User: The target is a helix-turn-helix transcriptional regulator from Actinomycetes, possibly just one domain of it.

Target sequence: MTDSAAERELASAVARRVFATLSTKWALPIIEAIGSGRPRFAEIHRAVDGISYKMLTATLRALEADGIVARHDYRTPGPRVEYTLTTAGADLLRTVHGLCAWSRAHLEELVGQIATAPSPVPPSLGRREHDGLVERPDVSPSSRR

Starting minibinder sequence: SKAERIRSIDYDMIAKLIKIMLKYEDVVENNGDSPEGKKKMRELRVEAKQVLEEYASEIRAVEASN

Co-folded model of the target and the binder:
Amino acid sequence: MTDSAAERELASAVARRVFATLSTKWALPIIEAIGSGRPRFAEIHRAVDGISYKMLTATLRALEADGIVARHDYRTPGPRVEYTLTTAGADLLRTVHGLCAWSRAHLEELVGQIATAPSPVPPSLGRREHDGLVERPDVSPSSRR
Amino acid sequence: SKAERIRSIDYDMIAKLIKIMLKYEDVVENNGDSPEGKKKMRELRVEAKQVLEEYASEIRAVEASN
Repeated sequence: MTDSAAERELASAVARRVFATLSTKWALPIIEAIGSGRPRFAEIHRAVDGISYKMLTATLRALEADGIVARHDYRTPGPRVEYTLTTAGADLLRTVHGLCAWSRAHLEELVGQIATAPSPVPPSLGRREHDGLVERPDVSPSSRR
Repeated sequence: SKAERIRSIDYDMIAKLIKIMLKYEDVVENNGDSPEGKKKMRELRVEAKQVLEEYASEIRAVEASN
């Protein structure tokens, strides 16, 4: 395997790991809280409604391991831990904001076919075979968890 | 606020679609040619469509509120 091929494989594995973290319930809200000027654990916890301390700790560790968030342990004028977005994390958040704005701007076009299409004849298989879908109650804007 | 609610709905949709995309990739790599894999891929596409439909409904509800 050439050095170039090895580099592409590494980049793909890194991207997949980052996407796996982003696919979890809390990662994007935590990134947003940090990017909005909330560098301390308690501030992030208050900003991300419904998250437990255990889940916030675990998610921050994953984001740090992925290179999206940096953890700083300031010793002067005393112990203080703060989190910031890395350059990659800040660029990622900016990209996500753009994708969300694009999605809202084009929403009617993107889902218009789906919203107006009749269900397939009787099986409605697409709709009735959603056992893999994430339940909506946990992910509503107001939901805690 | 309305803006915070929309942002939460946005992030939830993105996270769900990424999760579906990762599952789809796994099926393609491991089972893509089998009847079981093709069935799973169809199920995942339907799941993604439903995520988008629910997203549209949630956004409209927030935009129609005060």

Model: All structures and binding outcomes here are predictions, and none has been tested by experiment.

User: How does the binder fare with S8→A, K19→G, L52→R and A56→V? K19 rests on target S23, A56 rests on target L107, L52 grazes target V111, and S8 has no lasting contact.

Model: It ranks about level with the start, which stays the best design so far. The pose shifts: V56 still meets target L107, G19 only brushes target S23, and R52 and A8 hold nothing. Binder L22 gains a backbone hydrogen bond to target R16, while packing against target H97 and I114 is lost, so gains and losses may cancel.

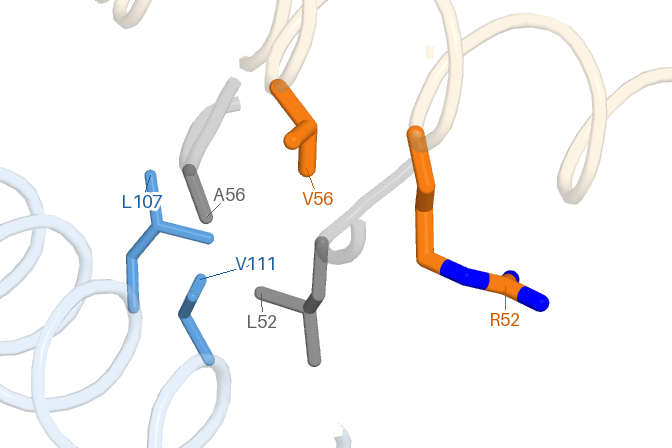
A56→V and L52→R near target L107 and V111, with old side chains gray, new ones orange and target residues blue. Throughout, dashed lines are the polar contacts of just the one model drawn; some don't hold up in repeat predictions, and the text doesn't count them.

User: What about R5→H, Y11→E, L22→H and A56→F? Besides A56's contact, Y11 packs against target L28, P29, E32, V96 and H97, hydrogen bonding to E32 and H97. L22 lies on target F19 and A20, and R5 is free.

Model: The mutant ranks far worse, and no reliable pose emerges. One suspect is glutamate at 11, which would put a negative charge in a largely nonpolar site beside target E32, but any of the mutations could contribute.

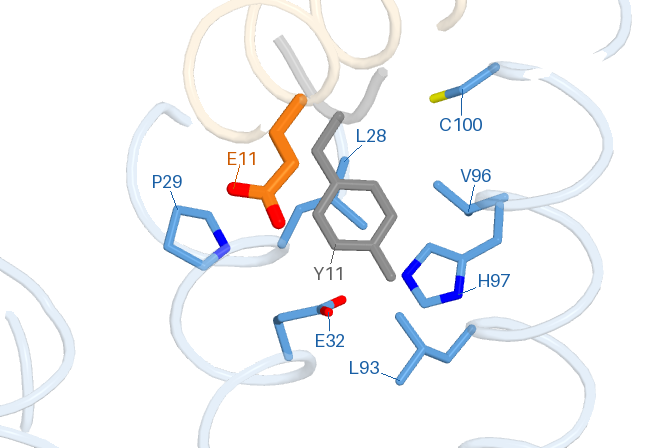
Y11→E with target L28, P29, E32, L93, V96, H97 and C100.

User: And R7→S with K39→H? R7 forms a salt bridge with target E32, while K39 makes no steady contact.

Model: Computed binding hardly moves. Neither new residue engages the target, so that salt bridge appears dispensable.

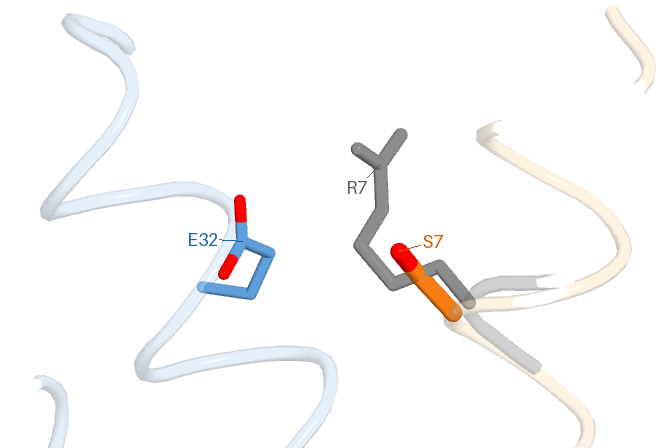
R7→S beside target E32.

User: What does E58→D do? E58, on the binder's second helix, has no stable partner on the target.

Model: The calculation shows no real preference. D58 is also unengaged, as expected for a similar residue outside the interface. Binder K49 loses its contact with target I114 at no evident cost.

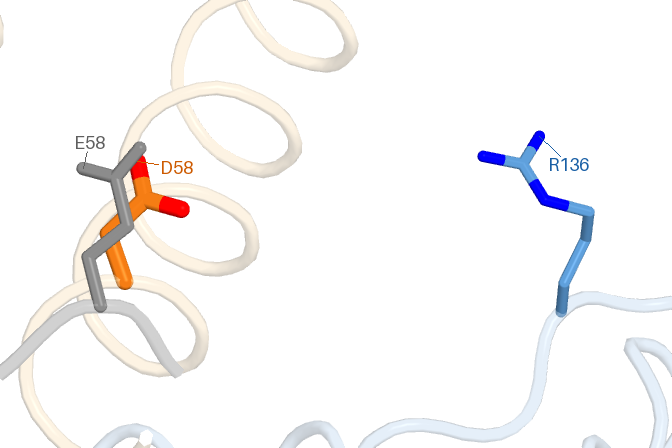
E58→D with target R136.

User: How about A15→L, K19→N, E43→D and Q50→I? A15 and K19 both touch target S23, and the other two are unengaged.

Model: This mutant is strongly disfavored by the calculation, which cannot place it with confidence. Leucine may be too large where alanine sat against target S23, though its effect is not separated from the rest.

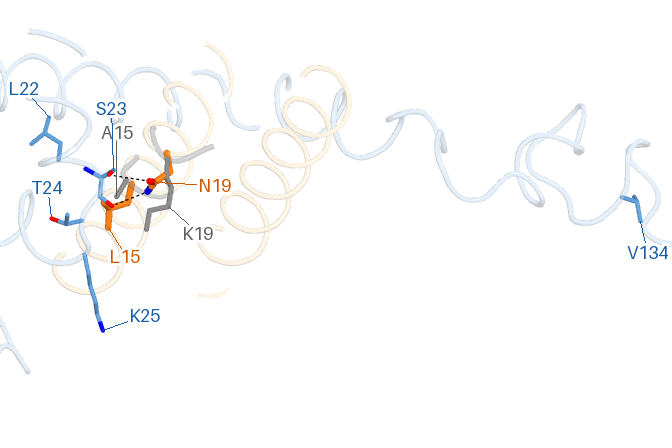
A15→L and K19→N with target L22, S23, T24, K25 and V134.

User: What happens with S8→A and K49→R? S8 is free, and K49 leans on target I114.

Model: The ranking is essentially unchanged. In a shifted pose, R49 leans on target A115 instead, A8 stays free, and binder I14 leaves target L99. Either long, basic side chain seems acceptable at 49.

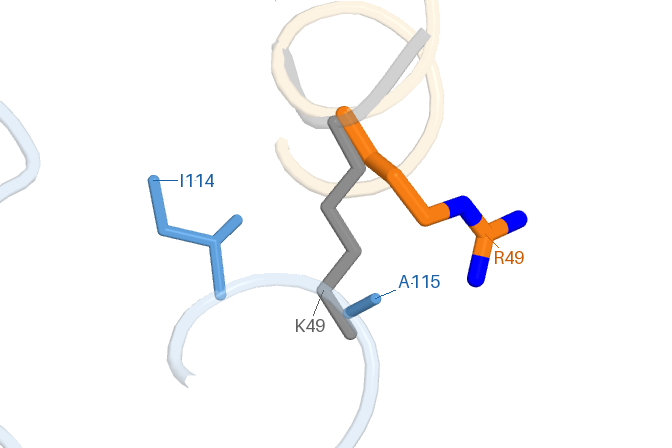
K49→R near target I114 and A115, with the old binder overlaid on the new pose.

User: And Y11→V with L22→I? The tyrosine sits in the site around target L28, E32 and H97, and the leucine covers target F19 and A20.

Model: Computed binding goes down sharply, leaving no trustworthy pose. Valine probably cannot fill the space of a ring, and isoleucine branches closer to the backbone than leucine. Either change of shape could be responsible.

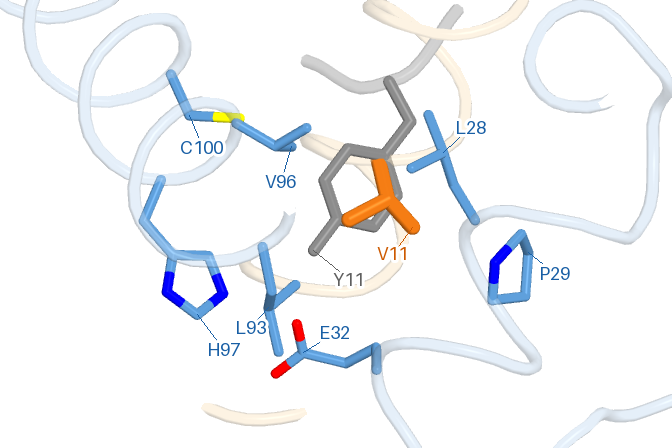
Y11→V with target L28, P29, E32, L93, V96, H97 and C100.

User: What of E54→F and A56→N? E54 holds nothing on the target, and A56 sits against target L107.

Model: The pair comes out far behind in the prediction, without a dependable pose. Polar asparagine may suit the leucine surface less than alanine or valine does, but the phenylalanine cannot be ruled out.

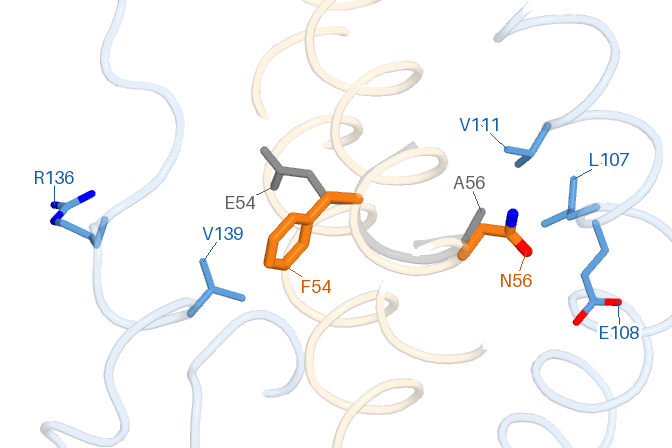
A56→N and E54→F with target L107, E108, V111, R136 and V139.

User: How do I14→Y, I18→M, E43→K and E47→V fare? I14 touches target L28, L99 and C100, I18 touches target F19 and S23, and the glutamates are free.

Model: They rank about the same as the start. The pose adjusts, with Y14 packing against target L99 and C100 and hydrogen bonding to S103 and the L99 backbone. M18 meets target L22 and S23, binder Y55 reaches target S103, and K43 and V47 stay free. The new bonds may only make up for lost packing on target L28 and F19.

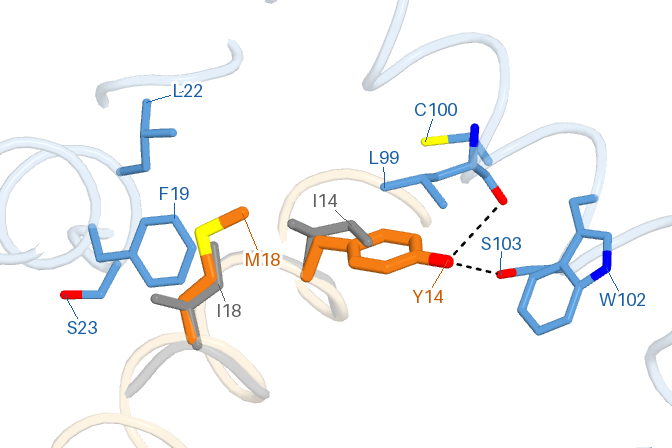
I14→Y and I18→M with target F19, L22, S23, L99, C100, W102 and S103, the old binder overlaid on the new pose.

User: What about E63→R alone? E63, near the end of the second helix, has no lasting target contact.

Model: It ranks better and becomes the best design so far. The pose shifts, R63 hydrogen bonds to the backbone of target R104, and binder Y55 gains contact with target S103. Arginine's reach probably allows the new bond, which seems to outweigh having two positive side chains close together.

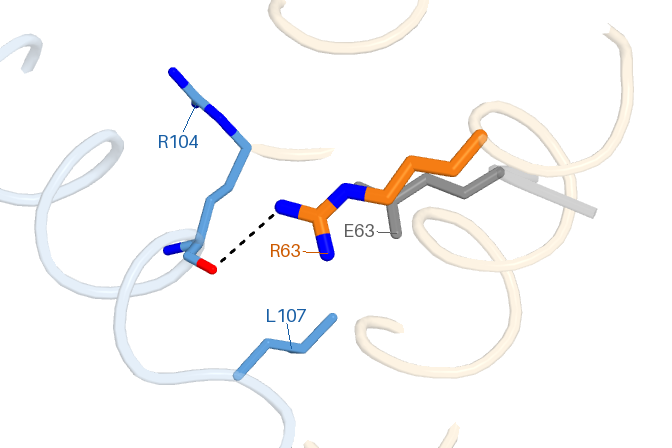
E63→R with target R104 and L107.

User: With R63 kept, what does R42→F do? R42 has no steady hold on the target.

Model: Predicted binding stays about where it was. F42 lies against target P120, V121, P122 and P123, but this proline-rich stretch leads into the target's tail and may be too mobile to reward packing.

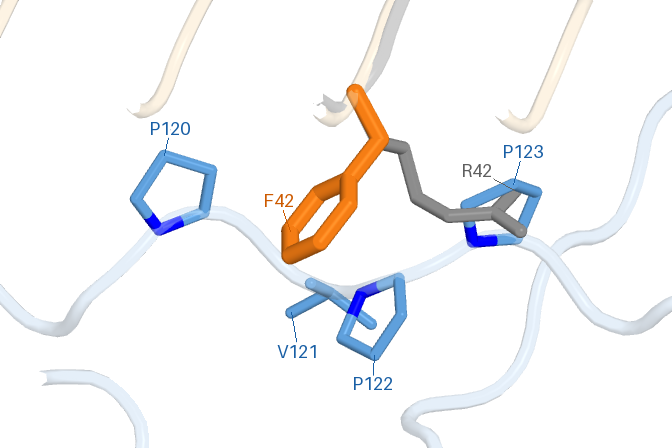
R42→F with target P120, V121, P122 and P123, the old binder overlaid on the new pose.

User: And R42→V, at the same unengaged position?

Model: It is neither favored nor disfavored. V42 finds no partner, and binder E53 loses a contact with target I114, apparently a minor one.

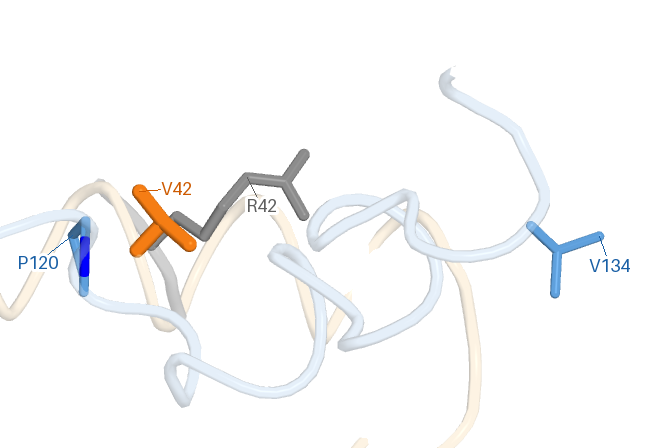
R42→V with target P120 and V134.

User: What about L22→W? That leucine rests on target F19 and A20.

Model: It is predicted to destabilize the complex greatly. W22 meets target R16 and F19 but not A20, and the pose moves. Tryptophan is probably too bulky to sit as leucine does. Since histidine and isoleucine here also appeared in poorly ranked mutants, exact shape may matter.

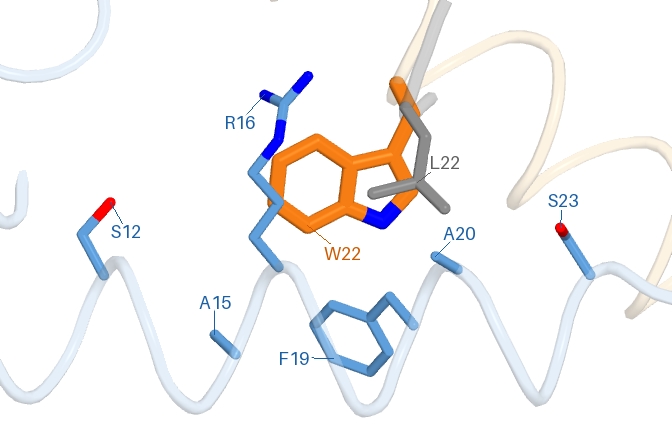
L22→W with target S12, A15, R16, F19, A20 and S23.

User: How do A15→K and R60→Y do? A15 touches target S23, and R60 forms a salt bridge with target E108.

Model: The mutant falls far behind in the prediction. In an altered pose, K15 packs against target S23 and K25 and hydrogen bonds to the K25 backbone, while Y60 trades the salt bridge for contact with target L107. Crowding at 15, the lost charge pair or both could explain the drop.

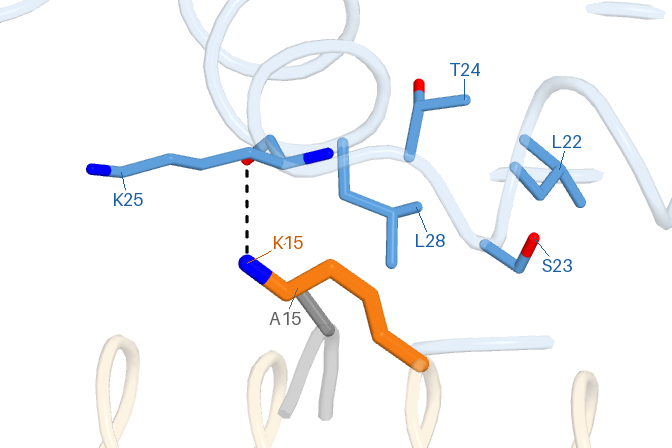
A15→K with target L22, S23, T24, K25 and L28.

User: What does R42→L give, in place of the free arginine?

Model: The ranking holds steady, and L42 makes no lasting contact. With phenylalanine and valine also neutral, this position seems to matter little.

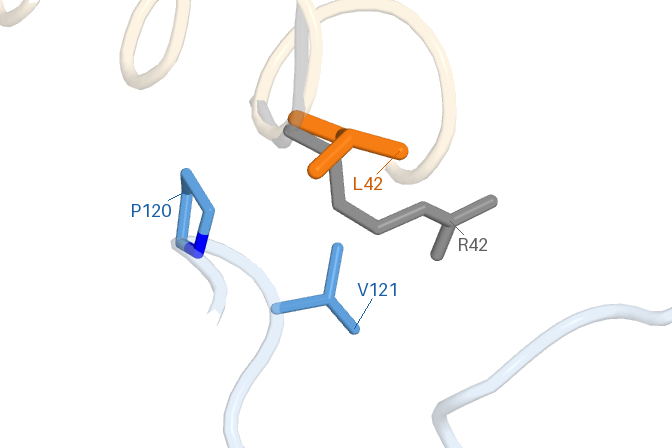
R42→L with target P120 and V121, the old binder overlaid on the new pose.

User: And Y11→F with E53→L? Y11 packs against target L28, P29, E32 and V96 and hydrogen bonds to E32 and H97. E53 touches target I114.

Model: Computed binding goes up, making this the best design so far. F11 keeps that packing and adds target H97, without the hydrogen bonds. L53 sits on target I114, and binder D10 and I59 gain packing against target R104. The ring at 11 seems to matter more than its hydroxyl, and leucine should suit an isoleucine better than glutamate does, but the gain cannot be assigned to either mutation.

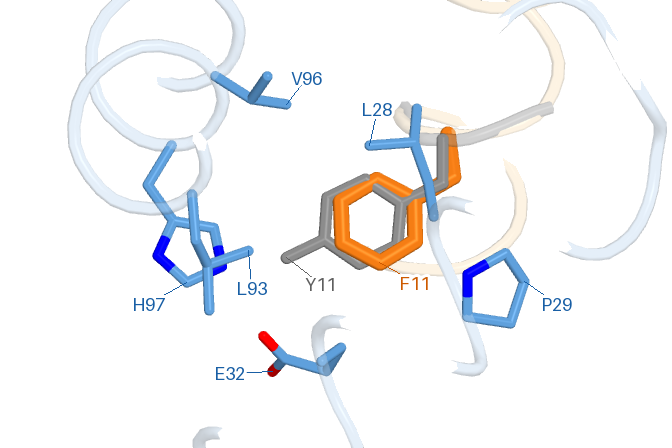
Y11→F with target L28, P29, E32, L93, V96 and H97.

User: On top of F11, L53 and R63, what about I18→D and R60→W? I18 packs against target F19, L22 and S23, and R60 pairs with target E108.

Model: This ranks much worse. D18 stays by target F19 and S23 and hydrogen bonds to the S23 backbone, while W60 lies on target L107 and V111. Binder K49 loses a hydrogen bond to the target I114 backbone, and binder A56 leaves target V111. Burying a charge at 18 is probably costly, though the salt bridge at 60 disappears too.

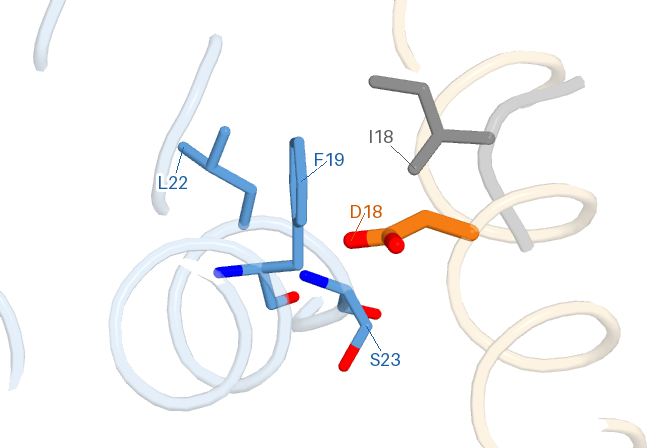
I18→D with target F19, L22 and S23.

User: What happens with R7→M? Here R7 forms a salt bridge with target E32, and both touches and hydrogen bonds to target H97.

Model: The prediction is about even. M7 packs against both residues, while binder D10's packing on target R104 and binder K49's bond to target I114 are lost. As with serine, the charge at 7 looks optional.

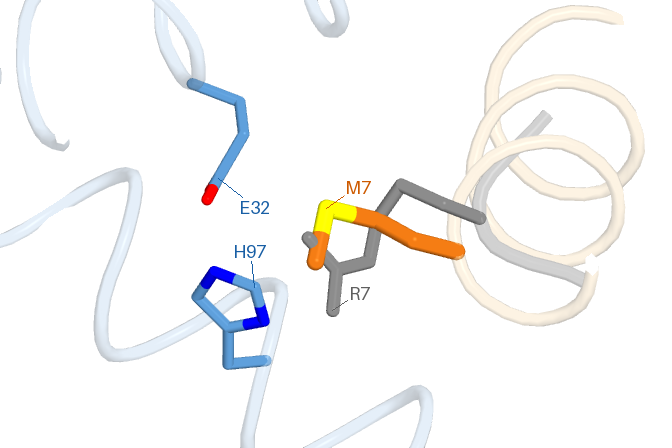
R7→M with target E32 and H97.

User: How about E4→K, I14→V, L52→I and Y55→W? E4 is free, and I14 touches target L28, L99 and C100. L52 lies on target I114, and Y55 on target L107.

Model: The mutant is favored by the calculation and becomes the best design so far. The pose shifts, K4 forms a salt bridge with target D49, and W55 spreads over target S103, R104 and L107. V14 retains only target L28, I52 stays on target I114, and binder R60 adds target L107. Binder D10, K49 and A56 each give up a contact. The new charge pair and broader ring are plausible reasons, but neither is tested alone.

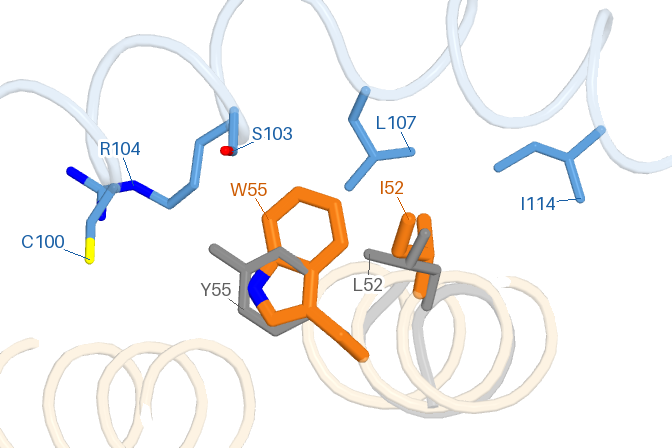
Y55→W and L52→I with target C100, S103, R104, L107 and I114.

User: Which design is best overall?

Model: The one carrying E4→K, Y11→F, I14→V, L52→I, E53→L, Y55→W and E63→R. It ranks far better than the start, and its interface is predicted with confidence.

Final sequence: SKAKRIRSIDFDMVAKLIKIMLKYEDVVENNGDSPEGKKKMRELRVEAKQVILEWASEIRAVRASN

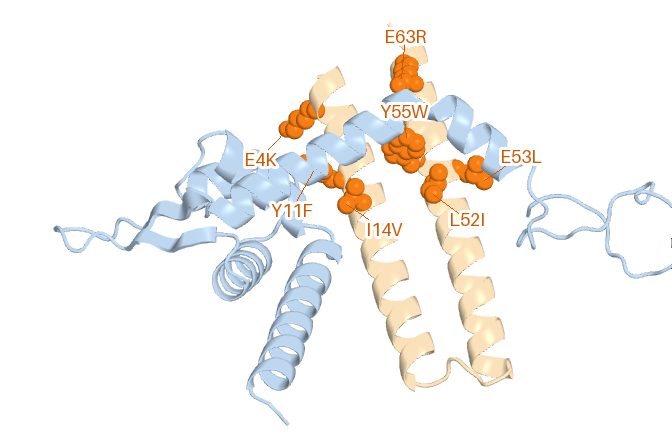
The whole final complex, with the target pale blue, the binder pale orange and side chains that differ from the start as orange spheres.

User: What does this target want from a binder?

Model: The predictions favor two helices with well-fitted nonpolar faces and charge pairs around the edges. On the binder's first helix, they favor an aromatic ring at 11 against target L28, P29, V96 and H97, alanine at 15 by target S23, a nonpolar residue at 18, and leucine at 22 over target F19 and A20. Position 14 accepts several sizes. Binder K4, D10, and E25 with D26 pair with target D49, R104 and R16 respectively, although the acidic residues are never varied.

On the second helix, the predictions favor nonpolar residues at 52 and 53 against target I114, a broad ring at 55 and a small nonpolar residue at 56 by target L107. They also favor arginine at 60 for target E108, and at 63 for the target R104 backbone. Positions 7, 42 and 58 seem tolerant.

The clearest thing to avoid is tryptophan at 22. Losing the ring at 11, enlarging 15, charging 18, making 56 bulky or polar, and putting an aromatic residue at 60 also accompany large predicted losses, though always alongside other mutations.